Biochemist: The target is a chalcone isomerase domain-containing protein from an Acidobacteriota bacterium: MFPNLAQGLLAACLLVLAAQAQEPKSASDTVKLSLPDENWSLVLNLPGFSVEKNEVQLDGRRYLFAQNLATGVILSAYLEKVKTPADMAGCQASLEARAKASTSKKMGESIFDLNGMKVLEYLVPEFDGRRVRQKNFFVCIPKEDVFVNIHLLKVAWQLGQEKLFAAILANLRFEENTRASGTP

The starting nanobody, numbered sequentially along its chain: QVQLQESGGGLVQPGGSLRLSCAASGRPKLYYTMGWFRQAPGKGREFVASIDSLFGSTDYTDSVKGRFTISRDNAKNTMYLQMNNLKPEDTATYYCARRNKFLPDDEFDASAHWGQGTQVTVSS

Here is the predicted structure of the unmutated complex.
């Protein structure tokens, strides 16, 4: 006869789920980017990264540069305001232009959609005649009148390391600026 | 957080020599190029020499080839510029800079870190 045992197990499961659902993310892993005249921020969760730059450039774009010494992943990002609403067709055109402008020998070049993002990927097998195997993801996300551009790269690339890039892209989000910081 | 500190500048006569140092503070960084730039009064900043961290590849502007040698000491996290046979035209503020080697060139200005500069004056 297990009525009290079954009720106890259910209550314990609910408490564990509630605790996990309410656990806040570490502030030291969270990196926020915004443009001064926008009401939202891009939020990245970057455990193990050191942030080298997070600033508005002279040309008005927000720039982020960060790297993870342990994994070898390098991340950069631009927030770039445009005069017309940003969309996926604009992202496609921007990434096609980047692919065409590159003079590096490239392998495995493709452009594809990922959860509202446009992604250009390719591998550069060598720089200056030396083997480097640099994998690149160039990511474009349209958000209102802004292109969010993210570049992920790693040298000495091995198959299966896509998880390093996927983890970063799966956890990005947008937050409203003033209500989050000013709530009583 | 990351600082580049130049040293070794000074006043020297034509034909003399100086060695500039650029010490980088902080932890080792992934895949960087370090280099020297110089700026004379009333002129733009110009490239002088560079060395990459991965292959040790060097590059020099034409006016210093054969006179200047860039090198680095990984244990000290320090880059050097040996300047021989100095000329009055080498008079400038010399800046060290570091950028990631594999970021695209259109990110160079955004991604680069700069030192504060050291003065080199070549006059009799």
């Amino acid at each position: 006869m297990f009525p009290n045992l079954a009720q106890g197990l259910l209550a314990a499961c609910l408490l564990v789920l509630a605790a996990q659902a309410q656990e806040p993310k570490s502030a030291s892993d969270t990196v926020k980017l915004s443009l001064p005249d926008e009401n939202w921020s891009l939020v990245l969760n970057l455990p193990g990264f050191s942030v080298e730059k997070n600033e508005v450039q002279l040309d008005g774009r927000r720039y982020l540069f960060a790297q993870n010494l342990a994994t070898g992943v390098i991340l950069s990002a631009y927030l770039e305001k445009v005069k017309t609403p940003a969309d996926m067709a604009g992202c496609q055109a921007s990434l096609e232009a980047r692919a065409k402008a590159s003079t590096s020998k490239k392998m495995g070049e493709s452009i594809f959609d990922l959860n509202g993002m446009k992604v250009l990927e390719y591998l550069v097998p060598e720089f200056d005649g030396r083997r480097v195997r640099q994998k690149n993801f160039f990511v474009c996300i349209p958000k209102e009148d802004v292109f969010v551009n993210i570049h992920l790269l790693k040298v000495a690339w091995q198959l299966g390391q896509e998880k390093l890039f996927a983890a970063i892209l799966a956890n990005l989000r947008f937050e409203e600026n003033t209500r989050a910081s000013g709530t009583p | 957080q990351v600082q580049l500190q130049e040293s070794g500048g000074g006043l020297v006569q034509p034909g003399g020599s100086l060695r500039l140092s650029c010490a980088a503070s902080g932890r080792p960084k992934l895949y960087y190029t370090m280099g020297w730039f110089r700026q004379a009064p009333g002129k733009g900043r110009e490239f002088v020499a560079s060395i990459d961290s991965l292959f040790g590849s060097t590059d020099y502007t034409d006016s210093v080839k054969g006179r200047f040698t860039i090198s680095r000491d990984n244990a000290k996290n320090t880059m050097y510029l040996q300047m021989n046979n100095l000329k009055p035209e080498d008079t400038a503020t010399y800046y060290c800079a570091r950028r990631n080697k594999f970021l695209p060139d259109d990110e160079f200005d955004a991604s680069a870190h700069w030192g504060q500069g050291t003065q080199v004056t070549v006059s009799s």

Structural biologist: Every structure and binding outcome here is a computed prediction, with no measurement behind it.

Biochemist: The first step pairs p.Phe102Ser and p.Asp109Asn in the binder's CDR3. Phe102 rests against the target's Phe127, Val132, Gln134, Leu153 and Val155, and its backbone hydrogen-bonds to Gln134. Asp109 only grazes target Lys53 and Gln57. Would the pair hurt binding?

Structural biologist: Yes, it's predicted to hurt, and no reliable pose emerges. Serine probably leaves that largely hydrophobic patch uncovered, though the two changes aren't separated.

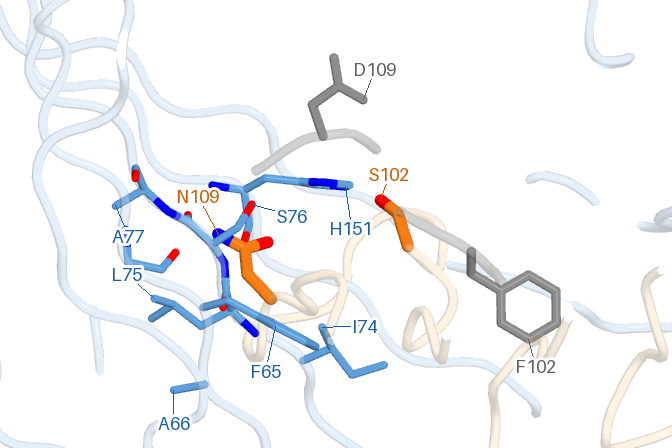
Changes p.Phe102Ser and p.Asp109Asn overlaid on the parent's pose, with old side chains gray, new ones orange and target residues, including Phe65, Ile74 and His151, blue. Here and below, any dashes link polar atoms that lie close in one sampled model; the text follows the consensus of the predictions, so the two can differ.

Biochemist: Next come p.Leu30Thr, p.Glu107Tyr and p.His113Gln. In CDR1, Leu30 contacts target Gln67, Leu69, Gly72 and Ile74. In CDR3, Glu107 hydrogen-bonds to target Tyr63 and Ser76, and His113 leans on target Lys53. Help or hurt?

Structural biologist: They hurt badly in the prediction, leaving the binder without a convincing placement. A bulky tyrosine may not fit where glutamate makes its hydrogen bonds, but any of the three could contribute.

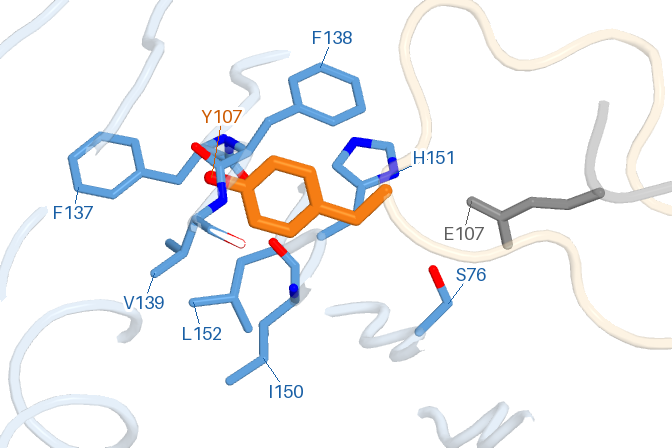
Change p.Glu107Tyr overlaid on the parent's pose, near target Ser76, Phe138 and His151.

Biochemist: In CDR3, Asn100 brushes target Phe65, Gln67 and Ile74, while Ser111 sits against target Tyr63. Is p.Asn100Leu with p.Ser111Phe enhancing, neutral or detrimental?

Structural biologist: Strongly detrimental to predicted affinity, with no trustworthy pose. A phenyl ring could crowd Tyr63 where serine fits, although the leucine's share is unknown.

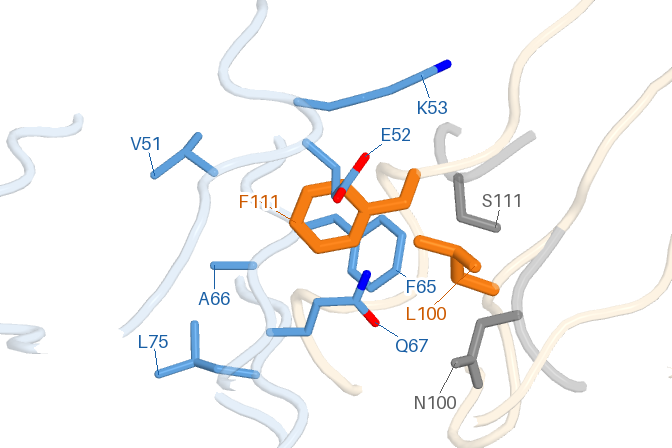
Changes p.Asn100Leu and p.Ser111Phe overlaid on the parent's pose, near target Lys53, Phe65 and Gln67.

Biochemist: CDR1's Lys29 forms a salt bridge with target Glu52, and CDR3's Pro104 lies against target Phe138 and His151. If I drop p.Lys29Glu with p.Pro104Ile from the panel, do I miss a better binder?

Structural biologist: No, predicted binding declines, and the docking is uncertain. Glutamate would face another negative charge, and losing proline could loosen the loop. Either might be responsible.

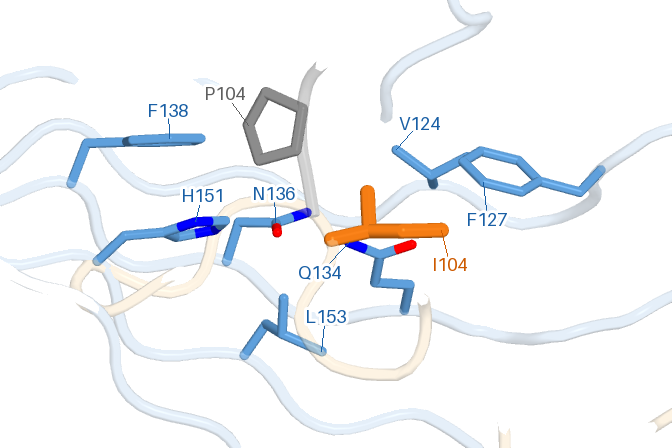
Change p.Pro104Ile overlaid on the parent's pose, near target Phe138, His151 and Leu153.

Biochemist: Binder Ala110 nestles against target Gln57 and Tyr63, its backbone bonded to Lys53. Glu107 and His113 have the partners we discussed. Would p.Glu107Leu, p.Ala110Phe and p.His113Tyr together weaken binding?

Structural biologist: Yes, they're expected to, and no dependable complex results. Leucine can't make glutamate's side-chain hydrogen bonds, and phenylalanine may be too large for alanine's place, but neither is tested alone.

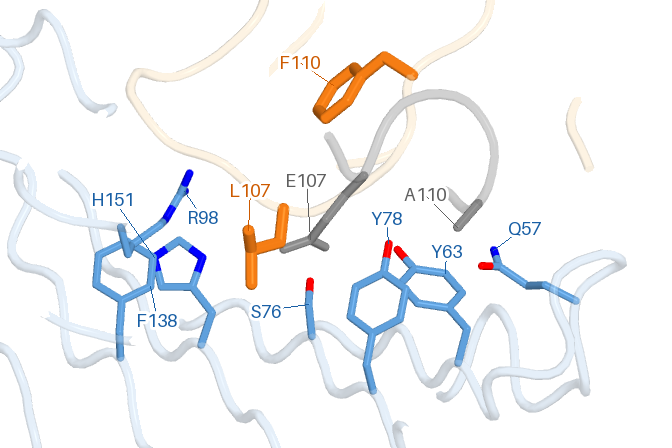
Changes p.Glu107Leu and p.Ala110Phe, with target Gln57, Tyr63, Ser76 and Tyr78.

Biochemist: Does p.Phe102Met alone help or hurt, at the binder position covering the target patch from Phe127 to Val155?

Structural biologist: It's predicted to hurt, and the pose becomes unreliable. Methionine is hydrophobic too, so the patch seems to need something more, probably a flat, rigid ring.

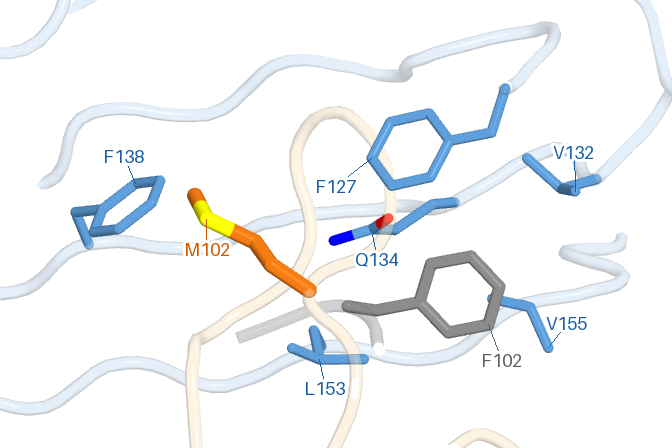
Change p.Phe102Met overlaid on the parent's pose, among target Phe127, Val132, Gln134, Leu153 and Val155.

Biochemist: CDR3's Lys101 touches Phe127 and forms a salt bridge with Asp128, both in a target loop. Binder Ser111 adjoins target Tyr63. How would you classify p.Lys101Leu with p.Ser111Asn?

Structural biologist: Enhancing, by prediction, so this becomes the parent sequence. Leu101 gives up the salt bridge but stays against Phe127, while Asn111 keeps its contact with Tyr63 and adds a hydrogen bond to it. The gain could come from that bond, from a more hydrophobic partner for Phe127, or both.

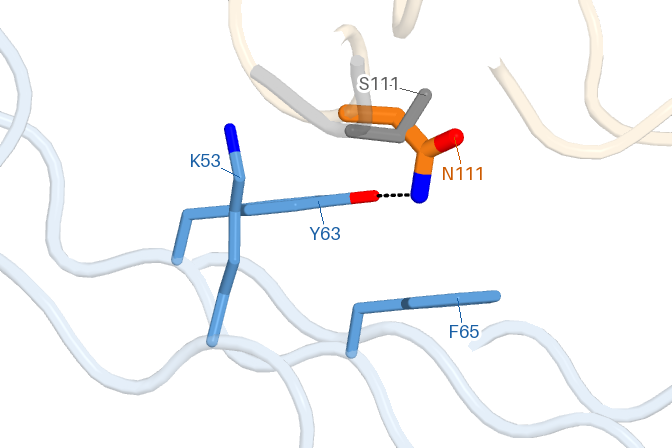
Change p.Ser111Asn, with target Lys53, Tyr63 and Phe65.

Biochemist: Binder Leu101 now meets target Phe127, and binder Asp106 pairs with Arg98 on a target helix. I'm tempted to skip p.Leu101Tyr with p.Asp106Gly. Would I miss an improvement?

Structural biologist: No, predicted binding falls sharply. Tyr101 trades Phe127 for a hydrogen bond and packing with target Arg130, and Gly106 loses the salt bridge, only skimming target His151. The binder shifts, gaining some contacts through Tyr31 and Leu54 but losing Phe102's backbone bond to target Gln134. The new contacts apparently can't replace the old anchors.

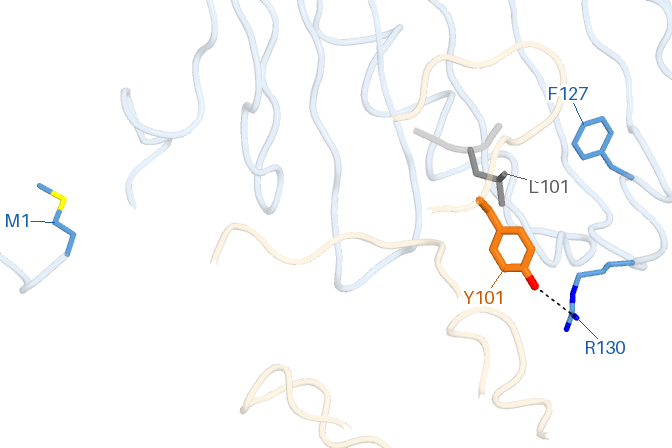
Change p.Leu101Tyr, with target Phe127 and Arg130.

Biochemist: Would p.Leu101Val with p.Leu103Pro hurt? These CDR3 leucines lie on target Phe127 and Phe65, respectively.

Structural biologist: Yes, severely in the prediction, with no credible pose. Valine has less reach, and proline may distort the backbone beside binder Phe102. I can't apportion the loss.

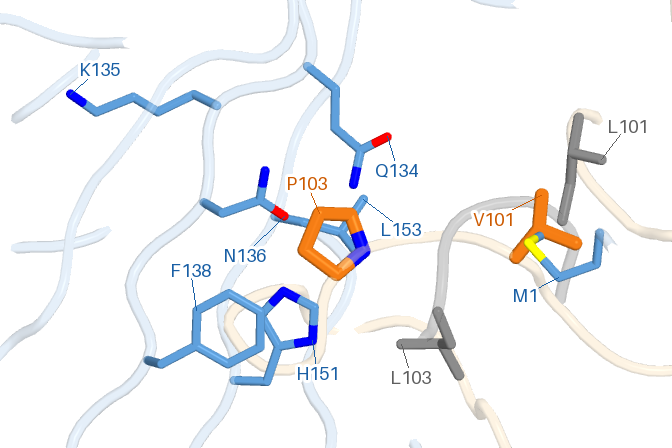
Changes p.Leu101Val and p.Leu103Pro overlaid on the parent's pose, near target Gln134, Phe138, His151 and Leu153.

Biochemist: CDR3's Asp105 has no consistent contact with the target. Does p.Asp105Met help or hurt?

Structural biologist: Neither, as modelled. Methionine finds no lasting partner either, which likely explains the indifference. The parent sequence keeps aspartate.

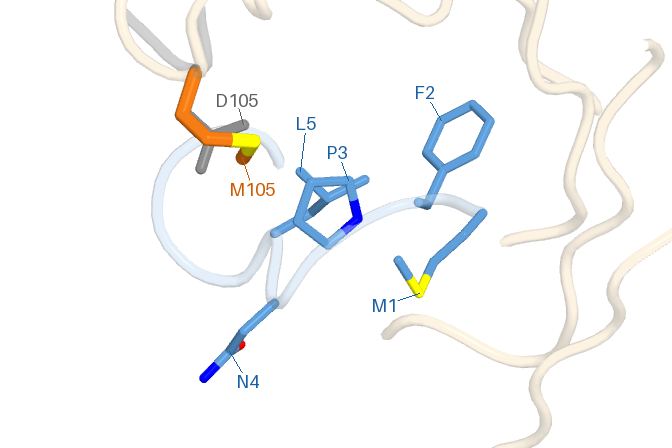
Change p.Asp105Met, with target residues Met1 to Leu5.

Biochemist: In the current parent, binder Leu30 only brushes target Gln67 and Leu69. Is p.Leu30Ser enhancing, neutral or detrimental?

Structural biologist: Enhancing in the prediction, and it joins the parent sequence. Ser30 hydrogen-bonds to Gln67, plausibly a better use of the position than a loosely seated leucine. Elsewhere, binder Asn111 gains a backbone bond to target Lys53, while binder Tyr31 and Pro104 lose touch with target Val155 and Phe138.

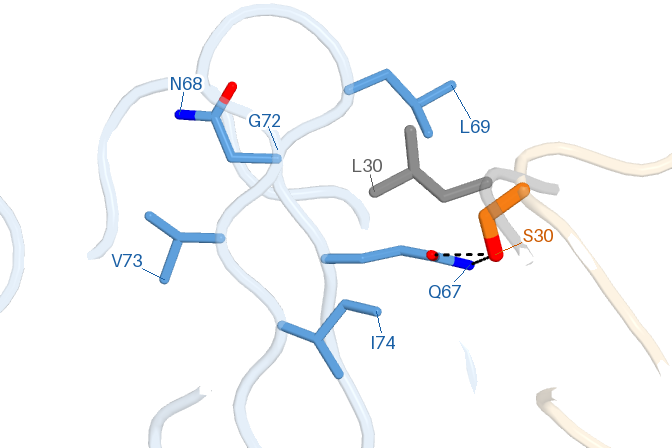
Change p.Leu30Ser, with target Gln67, Leu69, Gly72 and Ile74.

Biochemist: Binder Lys29 now hydrogen-bonds to target Ser50 and rests on Leu69. Would leaving out p.Lys29Ser cost me a better binder?

Structural biologist: No, it's predicted to bind about the same, so it isn't kept. Ser29 makes only glancing contact with target Gln67, and Ser30 loses its bond there. However, those Tyr31 and Pro104 contacts return, and binder Asn100 bonds to target Glu52. The gains and losses seem to cancel.

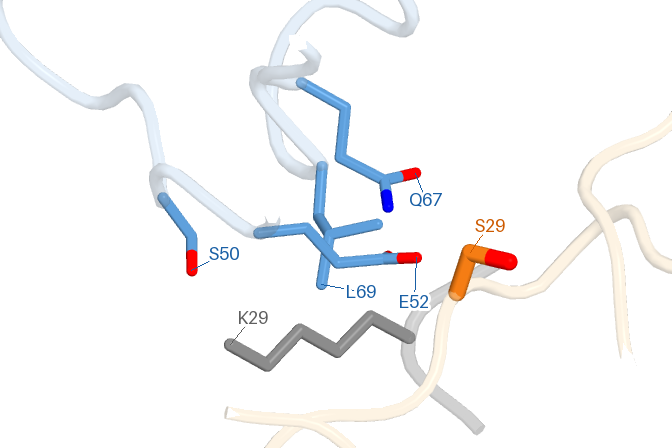
Change p.Lys29Ser, with target Ser50, Glu52, Gln67 and Leu69.

Biochemist: Binder Phe102 currently contacts target Gln134, Leu153 and Val155, and binder Ala110 fits against target Gln57, Tyr63 and Tyr78. Would p.Phe102Ile with p.Ala110Val harm binding?

Structural biologist: Yes, the predicted loss is large, and no pose is convincing. Isoleucine lacks the ring, and valine's branching may crowd alanine's niche, though their effects can't be disentangled.

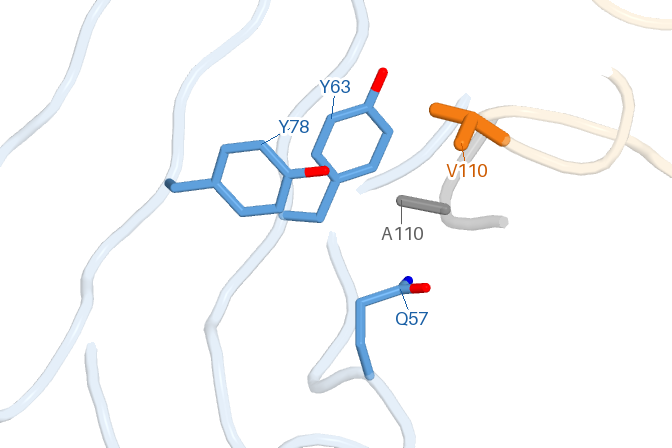
Change p.Ala110Val overlaid on the parent's pose, with target Gln57, Tyr63 and Tyr78.

Biochemist: And p.Phe102Thr by itself, facing the same target Gln134, Leu153 and Val155? Help or hurt?

Structural biologist: It hurts greatly, by prediction, again without a reliable placement. Small, polar threonine presumably covers that surface poorly. Every replacement at 102 fits a preference for phenylalanine's size and shape.

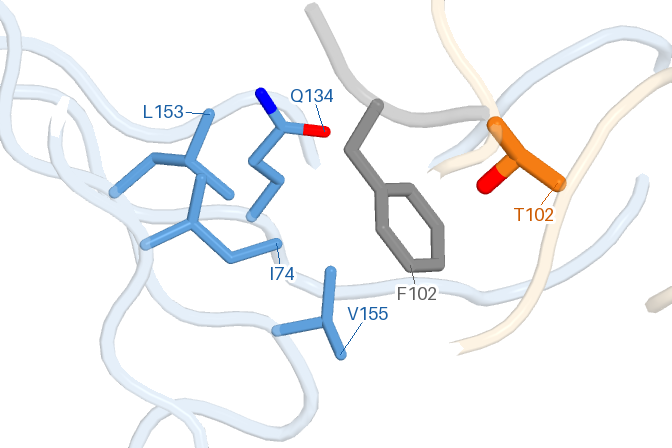
Change p.Phe102Thr overlaid on the parent's pose, with target Ile74, Gln134, Leu153 and Val155.

Biochemist: Binder Lys29 contacts target Ser50 and Leu69, binder Ser30 bonds to target Gln67, and binder Asn100 now lies against target Phe65. How do you classify p.Lys29Ser, p.Ser30Leu and p.Asn100Phe together?

Structural biologist: Enhancing for predicted affinity, making this the parent sequence. Ser29 hydrogen-bonds to Gln67, as does the backbone of the restored Leu30, which also touches target Leu69 and Gly72. Phe100 spreads over target Phe65, Ile74 and Leu153, while binder Phe102 lets go of Leu153. Binder Arg27, Pro28 and Tyr31 gain contacts too. An aromatic ring suits that hydrophobic strand surface, but the credit belongs to the combination.

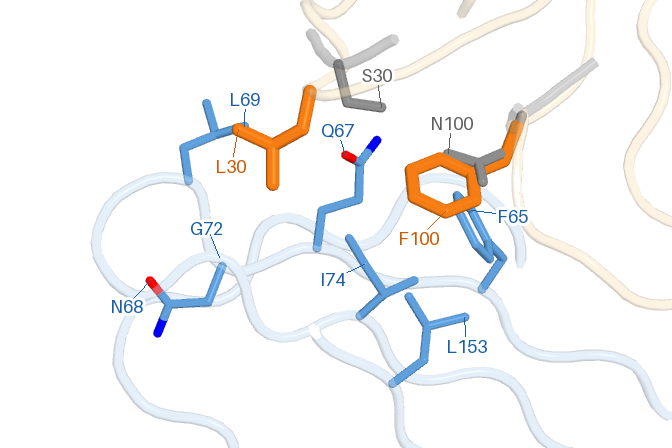
Changes p.Ser30Leu and p.Asn100Phe, with target Phe65, Gln67, Leu69, Ile74 and Leu153.

Biochemist: Binder Glu107 now hydrogen-bonds to target Tyr63, Ser76 and His151, and binder Ala110 holds its place by target Lys53, Gln57, Tyr63 and Tyr78. If I drop p.Glu107Gln with p.Ala110Phe, do I miss a better binder?

Structural biologist: No, predicted binding is far weaker. Gln107 merely grazes glutamate's partners, and Phe110 finds no stable contact. The pose moves, and binder Phe100 comes away from target Ile74 and Leu153. The bonding may require a carboxylate, the ring may displace the loop, or both.

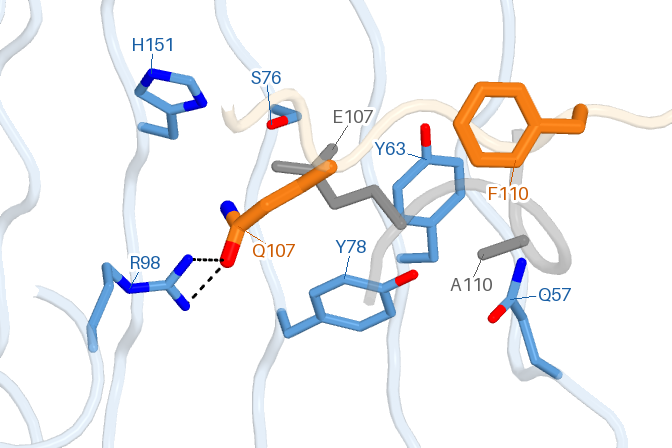
Changes p.Glu107Gln and p.Ala110Phe, with target Gln57, Tyr63, Ser76, Tyr78 and His151.

Biochemist: Which design comes out best overall?

Structural biologist: The one carrying p.Lys29Ser, p.Asn100Phe, p.Lys101Leu and p.Ser111Asn, with Leu30 back in place. It's predicted to bind far better than the start, though its modelled interface is only moderately certain: QVQLQESGGGLVQPGGSLRLSCAASGRPSLYYTMGWFRQAPGKGREFVASIDSLFGSTDYTDSVKGRFTISRDNAKNTMYLQMNNLKPEDTATYYCARRFLFLPDDEFDANAHWGQGTQVTVSS

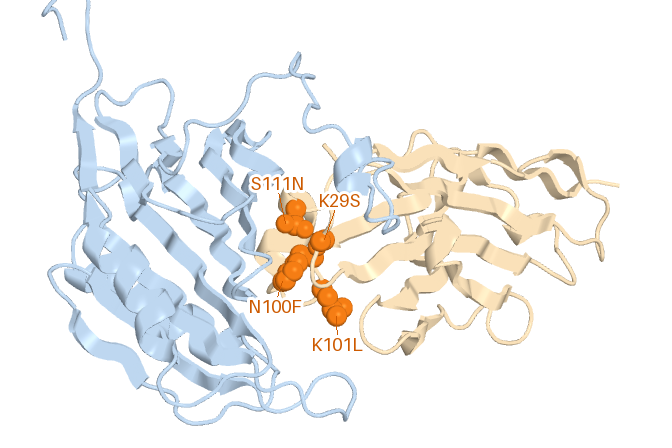
The whole final complex, with the target pale blue, the binder pale orange and side chains that differ from the start as orange spheres.

Biochemist: So what does this target want from a binder?

Structural biologist: The predictions favor a CDR3 that covers the target's hydrophobic surface. The firmest evidence is for phenylalanine at binder position 102, against target Phe127, Val132, Gln134 and Val155. Around it, the best design has Phe100 over target Phe65, Ile74 and Leu153, Leu101 on target Phe127, and Leu103 on target Phe65.

They also favor specific polar partners: binder Glu107 for target Tyr63, Ser76 and His151, binder Asp106 for target Arg98, and binder Asn111 for target Tyr63, with a small alanine at 110. In CDR1, a hydrogen bond to target Gln67 recurs, from position 29 or 30. Position 105 tolerates either aspartate or methionine.

Above all, they argue against swapping Phe102 for an aliphatic or small polar residue. More tentatively, since these changes come only in combinations, they disfavor replacing Pro104, Asp106 or Glu107, adding bulk at 110, and placing a ring at 111, proline at 103 or an acid at 29.